Interviewer: The target is an orphan protein from Reinekea, possibly one domain of it: MNRIGLGSLIMTSVILCACASDPVMETADNETSTPQVPSVIFLQYLNQQAPILICNQDPQVACLNMPTSLCQASVQASAERCGPELLKAWPASFAENQANATRYAQEYRNCLLQDWVDEYGLQTARLEACGIQLPPSSESTP

The starting binder is a nanobody, numbered sequentially along its chain: QVQLVESGGGLVQPGRSLRLSCAASGYRVSLGLSAWYRQAPGKQRELVASITRRGTLNYADSVKGRFTISRDNGKNTVYLQMNSLKPEDTAVYYCNVNLGQYWGQGTQVTVSS

This is the structural model for those sequences.
Amino acid sequence: MNRIGLGSLIMTSVILCACASDPVMETADNETSTPQVPSVIFLQYLNQQAPILICNQDPQVACLNMPTSLCQASVQASAERCGPELLKAWPASFAENQANATRYAQEYRNCLLQDWVDEYGLQTARLEACGIQLPPSSESTP
Amino acid sequence: QVQLVESGGGLVQPGRSLRLSCAASGYRVSLGLSAWYRQAPGKQRELVASITRRGTLNYADSVKGRFTISRDNGKNTVYLQMNSLKPEDTAVYYCNVNLGQYWGQGTQVTVSS
Repeated sequence: MNRIGLGSLIMTSVILCACASDPVMETADNETSTPQVPSVIFLQYLNQQAPILICNQDPQVACLNMPTSLCQASVQASAERCGPELLKAWPASFAENQANATRYAQEYRNCLLQDWVDEYGLQTARLEACGIQLPPSSESTP
Repeated sequence: QVQLVESGGGLVQPGRSLRLSCAASGYRVSLGLSAWYRQAPGKQRELVASITRRGTLNYADSVKGRFTISRDNGKNTVYLQMNSLKPEDTAVYYCNVNLGQYWGQGTQVTVSS
């Protein structure tokens, strides 16, 4: 699978919109050969994978000892709250590479865990006991 | 130490109602997510309903419209109102608080004619 099949379609759409005054498609030597991923598409991918990745395959989350069904339901609920906030902070698209995938997946995970603190009362000491350090919240604190 | 004591279970005929209570001590139920789980013989424990710190409710599809979770912060108690009970609702029901951290010992609900 091309990770997100829509990435290729979006690149095609951009090309179709080109009208030209400058040589429009400047393939500068800085990652233009790397496919671009719209942030909305990456978020949709993360939302689909997060119940498994967070609840079944994340050892730090396993340390919290949440029942699997509670974890999965909580991930889905938190993702609905996190999505709009992440899209506000993320660029409209980004280069499809491992560094970006790791960065935005980590920001997504941090938003879910912070939502558990804010909405579900998860104590930060319990997170720290499992090796989880969340970035400082800029506004809402418990 | 946190203790959760479930009560209100019993044997009832199909179509009847029961109200389960989960009285907490050593933890304020207003501080976090509370949930009811059930486990039927030979089955995995499943989430039935949850209520967040801010009062947002969530239900399993199999009980939606029949069961209602609620919380009384003054009594430090979480409730599960179970209406229109079916034989498939037969299980041990467990209260859980603080996002899975603390569990009660369970109360049996049996729906049988």

How does it sit on the target?

Designer: It has no dependable placement. Every structure and binding effect here is computed, not measured. Each mutant is compared with the template, the best design so far.

Interviewer: If the binder carried leucine 33 to valine in CDR1, where no contacts can yet be assigned, would predicted binding get stronger?

Designer: Yes, much stronger, and this becomes the template. Val33 rests against the target's Leu70 and Tyr120, with a backbone-to-backbone hydrogen bond to Tyr120. The shorter side chain probably lets the backbones meet.

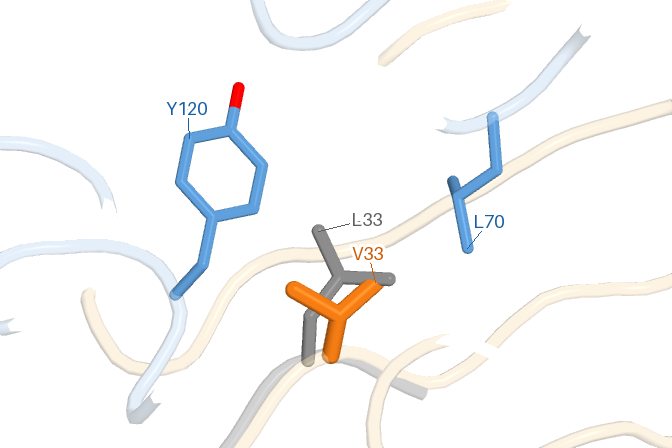
Leucine 33 to valine beside target Leu70 and Tyr120, with the old side chain gray, the new one orange and target residues blue. The close-ups each come from a single predicted structure, whose polar contacts are dashed; the text follows the consensus of the predictions, so the two can differ.

Interviewer: Is modelled binding enhanced by changing that same valine 33 to isoleucine?

Designer: No, greatly diminished, with no reliable pose. Since leucine also fares poorly, room here seems limited.

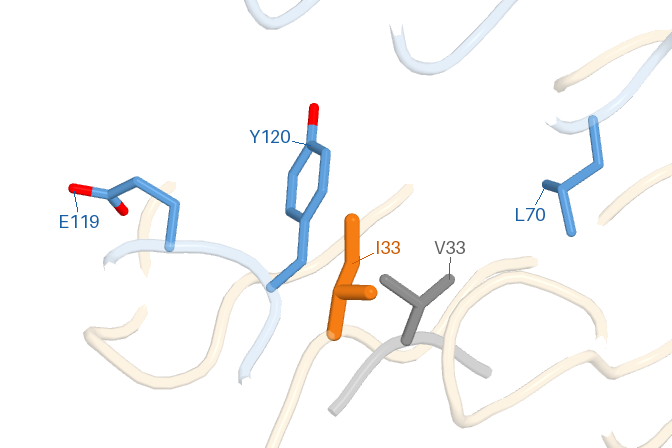
Valine 33 to isoleucine, with target Leu70, Glu119 and Tyr120.

Interviewer: Take threonine 52 to alanine and asparagine 58 to tryptophan in CDR2, plus glutamine 101 to tryptophan in CDR3. Thr52 hydrogen-bonds to the target's Glu119 and touches Tyr120; the others graze its Ala73 and Arg126, respectively. Is affinity predicted to rise or fall?

Designer: It falls sharply, and the placement becomes uncertain. The missing hydroxyl or either bulky ring could be responsible.

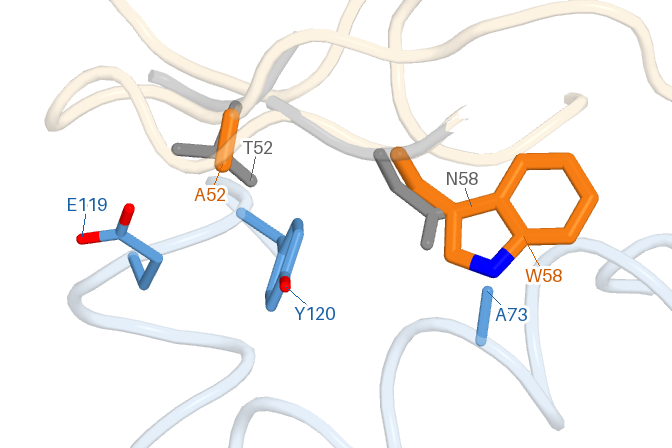
Threonine 52 to alanine and asparagine 58 to tryptophan, with target Ala73, Glu119 and Tyr120.

Interviewer: In CDR2, Arg54 forms a salt bridge with the target's Glu119, and Thr56 hydrogen-bonds to it. Would arginine 54 to isoleucine with threonine 56 to phenylalanine strengthen predicted binding?

Designer: No, it would weaken greatly, leaving no settled pose. Both swaps take polar partners from a carboxylate, a plausible shared cause.

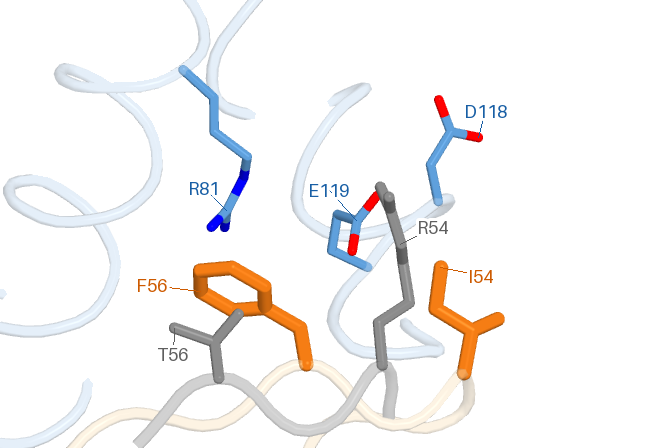
Arginine 54 to isoleucine and threonine 56 to phenylalanine, with target Arg81, Asp118 and Glu119.

Interviewer: Consider leucine 31 to arginine, arginine 53 to tyrosine and glycine 100 to phenylalanine, one per CDR. Leu31 brushes the target's Tyr120 and Gly121, Arg53 bonds to its backbone at Val117 and Glu119, and Gly100 skims its Pro67 and Leu70. Is computed binding enhanced?

Designer: No, severely diminished. Without a trustworthy pose, the three effects cannot be separated.

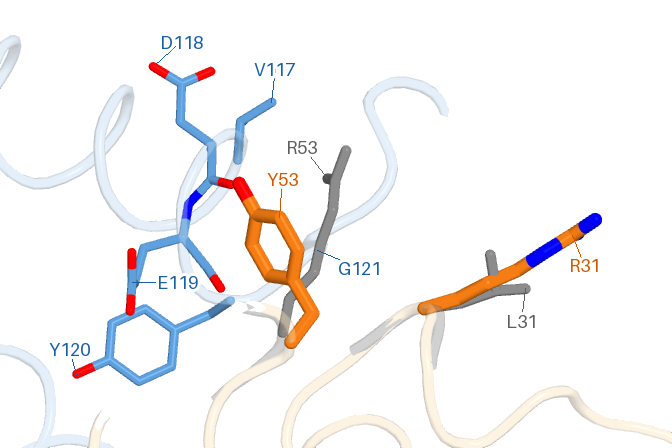
Arginine 53 to tyrosine and leucine 31 to arginine, laid onto the template's pose, with target Val117 through Gly121.

Interviewer: Does glycine 100 to leucine alone, at that light contact, lose or gain predicted affinity?

Designer: It loses heavily, and no clear pose emerges. CDR3 may need glycine's flexibility or tiny size.

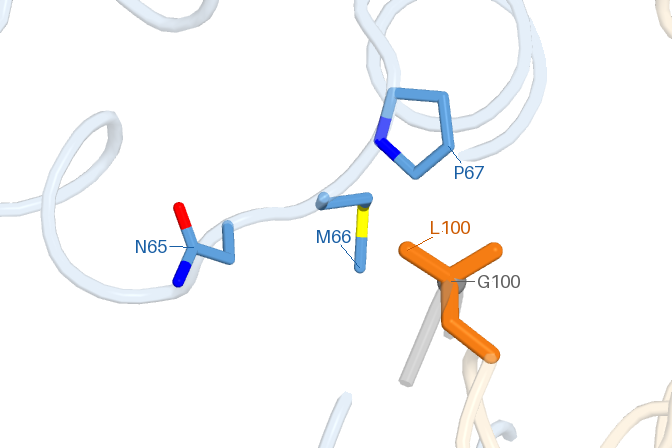
Glycine 100 to leucine, with target Asn65, Met66 and Pro67.

Interviewer: Nearby, the binder's Asn98 hydrogen-bonds to the target's Gln123 and, through backbone, to Arg126. Would asparagine 98 to tryptophan tighten modelled binding?

Designer: No, it would be far weaker, with no definite placement. A large ring probably cannot replace the small amide in that polar network.

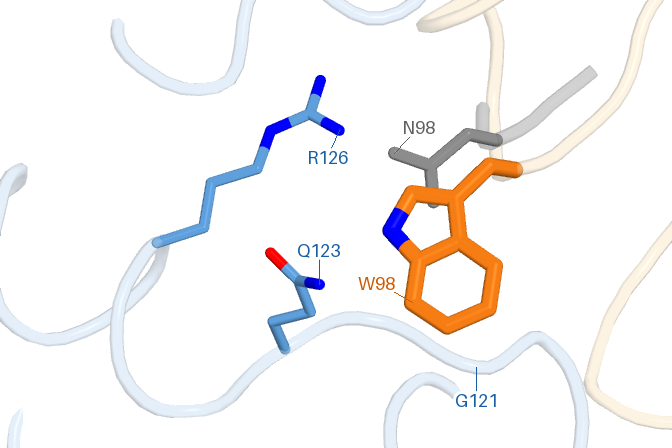
Asparagine 98 to tryptophan, with target Gly121, Gln123 and Arg126.

Interviewer: Next come serine 50 to alanine, arginine 53 to isoleucine and glycine 100 to leucine. Ser50, in CDR2, grazes the target's Leu70; Arg53 holds its backbone, and Gly100 skims Pro67 and Leu70. Is predicted binding enhanced?

Designer: No, strongly diminished, and the pose is unresolved. Leu100 does that alone, so we learn little about the other swaps.

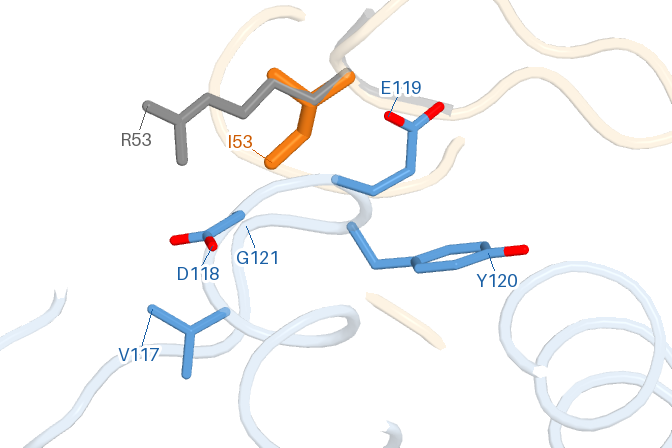
Arginine 53 to isoleucine, laid onto the template's pose, with target Val117 through Gly121.

Interviewer: What about threonine 52 to asparagine, against the target's Glu119 and Tyr120: a computed gain or loss?

Designer: A large loss, without a reliable pose. Asparagine can donate hydrogen bonds too, but its reach and shape probably suit this spot less than a short hydroxyl.

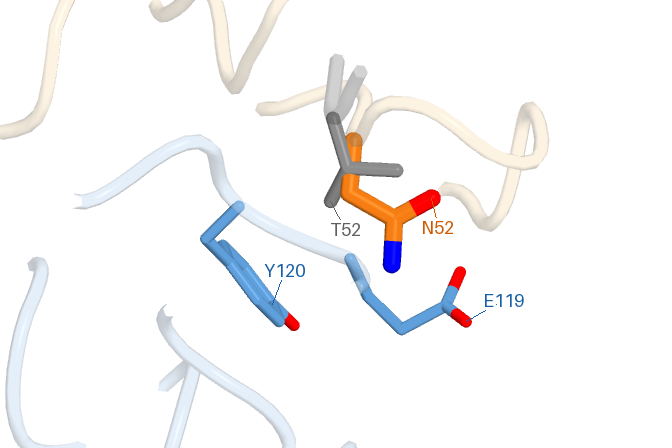
Threonine 52 to asparagine, with target Glu119 and Tyr120.

Interviewer: Would threonine 56 to aspartate, replacing another hydrogen-bond partner of the target's Glu119, strengthen predicted binding?

Designer: No, it would weaken. Asp56 puts a negative charge near Glu119, so repulsion is likely. The binder's Asn98 also loses its bond to Gln123.

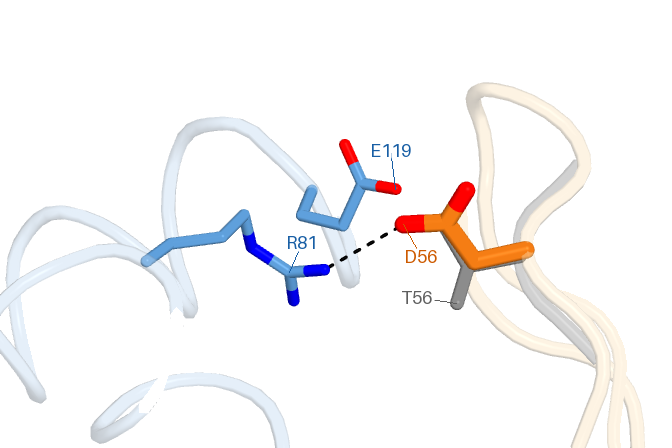
Threonine 56 to aspartate, with target Arg81 and Glu119.

Interviewer: Is modelled binding enhanced by serine 50 to leucine, at the edge of the target's Leu70?

Designer: No, diminished. Leu50 only brushes the target's Leu70 and Ala73, while the binder's Leu47 loses contact with Leu70. The added bulk seems to disturb existing packing.

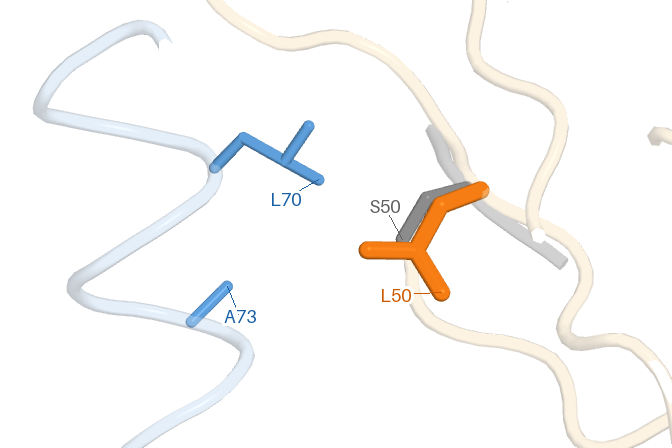
Serine 50 to leucine, with target Leu70 and Ala73.

Interviewer: Now valine 33 to alanine, threonine 52 to serine and arginine 53 to threonine. These positions hold the target's Leu70, Val117, Glu119 and Tyr120. Does the mutant lose or gain predicted affinity?

Designer: It gains greatly and becomes the template. Ala33 keeps the Tyr120 backbone bond, Ser52 keeps the Glu119 bond, and Thr53 bonds twice to Glu119's backbone. The binder's Thr56 now hydrogen-bonds to Arg81, and Asn58 packs against Ala73, although positions 33, 47 and 99 let go of the target's Leu70. Smaller side chains may seat CDR2 better, but no single swap can take the credit.

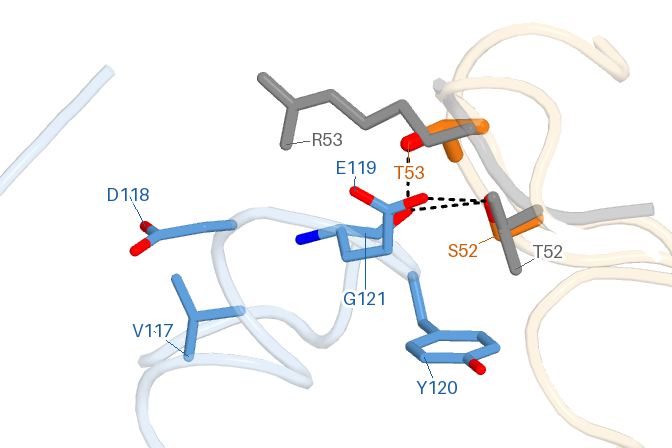
Arginine 53 to threonine and threonine 52 to serine, with target Val117 through Gly121.

Interviewer: Besides those Thr53 and Thr56 bonds, CDR3's Leu99 lies against the target's Met66, Tyr120 and Leu122. Would threonine 53 to arginine, threonine 56 to arginine and leucine 99 to isoleucine strengthen computed binding?

Designer: No, it would weaken. Ile99 keeps leucine's contacts, and Arg53 bonds to the target's Asp118 and Glu119 backbone. Arg56 forms salt bridges with Asp115 and Glu119 but approaches the positive Arg81. Meanwhile, the binder's framework Tyr37 loses its bonds to Ser69 and Leu70, and Asn58 leaves Ala73. Those costs may outweigh the new bridges.

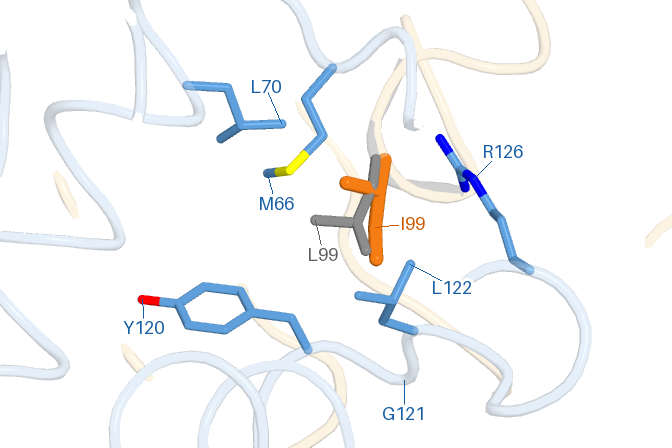
Leucine 99 to isoleucine, with target Met66, Leu70, Tyr120, Leu122 and Arg126.

Interviewer: Is predicted binding enhanced by leucine 99 to lysine, among the same Met66, Tyr120 and Leu122?

Designer: No, drastically diminished, with no convincing placement. Burying a charge in that hydrophobic pocket is probably costly.

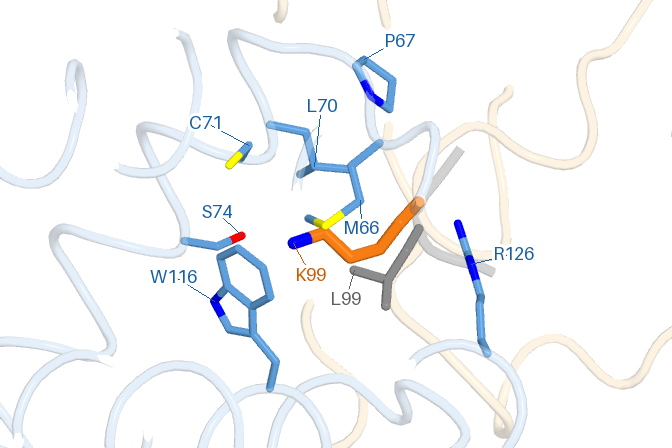
Leucine 99 to lysine, laid onto the template's pose, with target Met66, Leu70, Trp116 and Arg126.

Interviewer: Pair leucine 99 to phenylalanine in that pocket with alanine 33 to valine against the target's Tyr120. Does modelled affinity rise or fall?

Designer: It rises, giving a new template. Val33 keeps alanine's contacts, while Phe99 retains leucine's and adds the target's Leu70, Ser74 and Trp116. The binder's Ala35 and Leu47 also settle against Leu70. The ring plausibly fills the pocket better, though neither swap is isolated here.

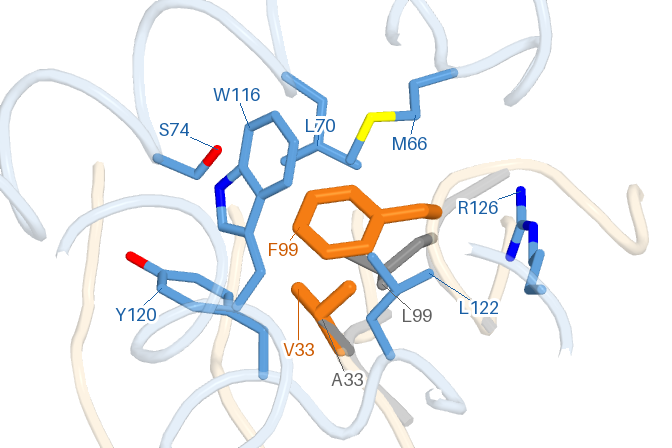
Leucine 99 to phenylalanine and alanine 33 to valine, with target Met66, Leu70, Trp116, Tyr120 and Leu122.

Interviewer: The binder's Arg54 now bonds to the target's Asp118 backbone and leans on Glu119. Would arginine 54 to phenylalanine strengthen predicted binding?

Designer: No, it would weaken greatly, and the pose becomes uncertain. A nonpolar ring likely suits this acidic patch poorly, consistent with the earlier mutant carrying Ile54.

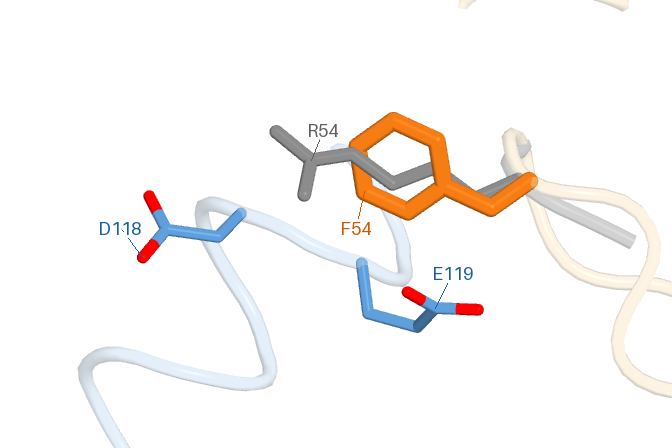
Arginine 54 to phenylalanine, laid onto the template's pose, with target Asp118 and Glu119.

Interviewer: Ser50 still just grazes the target's Leu70. Is computed binding enhanced by serine 50 to asparagine?

Designer: No, greatly diminished. Asn50 does pack against Leu70, but the binder's Thr56 loses its Arg81 bond and Glu119 packing, and Asn58 leaves Ala73. As with leucine, a larger residue seems to displace its neighbours.

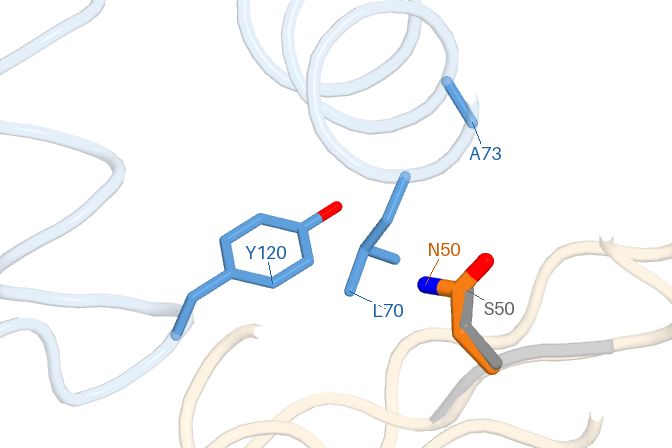
Serine 50 to asparagine, with target Leu70, Ala73 and Tyr120.

Interviewer: Take leucine 31 to histidine, asparagine 96 to aspartate in CDR3, and glycine 100 to tyrosine. The old residues lightly touch the target's Tyr120 and Gly121, Leu70, and Pro67, respectively. A predicted gain or loss?

Designer: A large loss. His31 only brushes the target's Gly121, Tyr100 skims Arg126, and Asp96 has no lasting contact. The binder's Gln101 picks up Asn65 and Pro67, but Ala35 leaves Leu70 and Tyr37 loses both hydrogen bonds. That framework disruption may explain it, though which swap causes it is unclear.

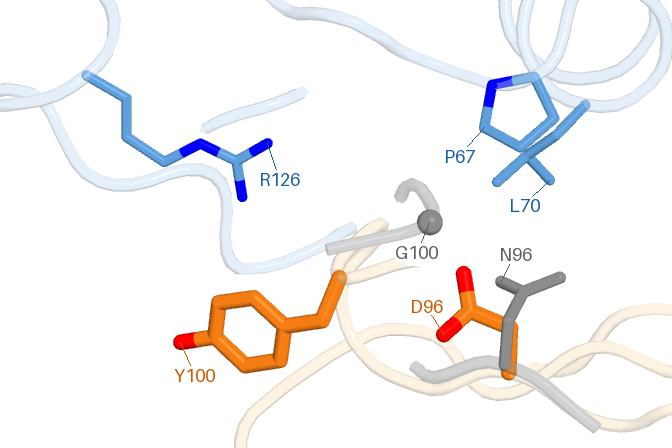
Glycine 100 to tyrosine and asparagine 96 to aspartate, with target Pro67, Leu70 and Arg126.

Interviewer: Which design comes out best overall?

Designer: The one with Val33, Ser52, Thr53 and Phe99, which has a confidently modelled interface and far stronger predicted binding than the start: QVQLVESGGGLVQPGRSLRLSCAASGYRVSLGVSAWYRQAPGKQRELVASISTRGTLNYADSVKGRFTISRDNGKNTVYLQMNSLKPEDTAVYYCNVNFGQYWGQGTQVTVSS

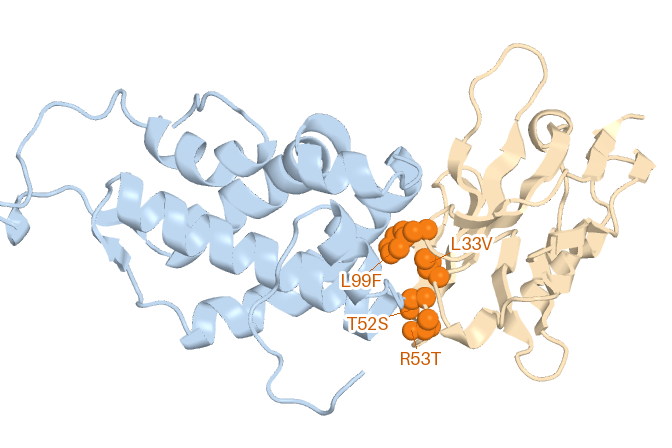
The final complex, with the target pale blue, the binder pale orange and side chains that differ from the start as orange spheres.

Interviewer: What does this target want from a binder?

Designer: The predictions favor a hydrophobic residue at binder position 99, with phenylalanine in the best design, filling the pocket around the target's Met66, Leu70, Trp116, Tyr120 and Leu122. Beside it, the binder's Asn98 provides hydrogen bonds to Gln123 and Arg126. Position 33 needs something small, valine or alanine, so its backbone can pair with the target's Tyr120.

Around the target's Glu119, they favor short hydroxyl side chains at binder positions 52, 53 and 56, with arginine at 54. The binder's Ala35, Tyr37, Leu47 and Trp103 cover the target's Pro67, Ser69 and Leu70, and several weaker mutants disturb that cover.

They argue against bulk at binder positions 33, 50, 98 and 100, asparagine at 52, a nonpolar residue at 54, a negative charge at 56 and a positive one at 99. A light contact, like that of Ser50 or Gly100, does not mean there is room to grow.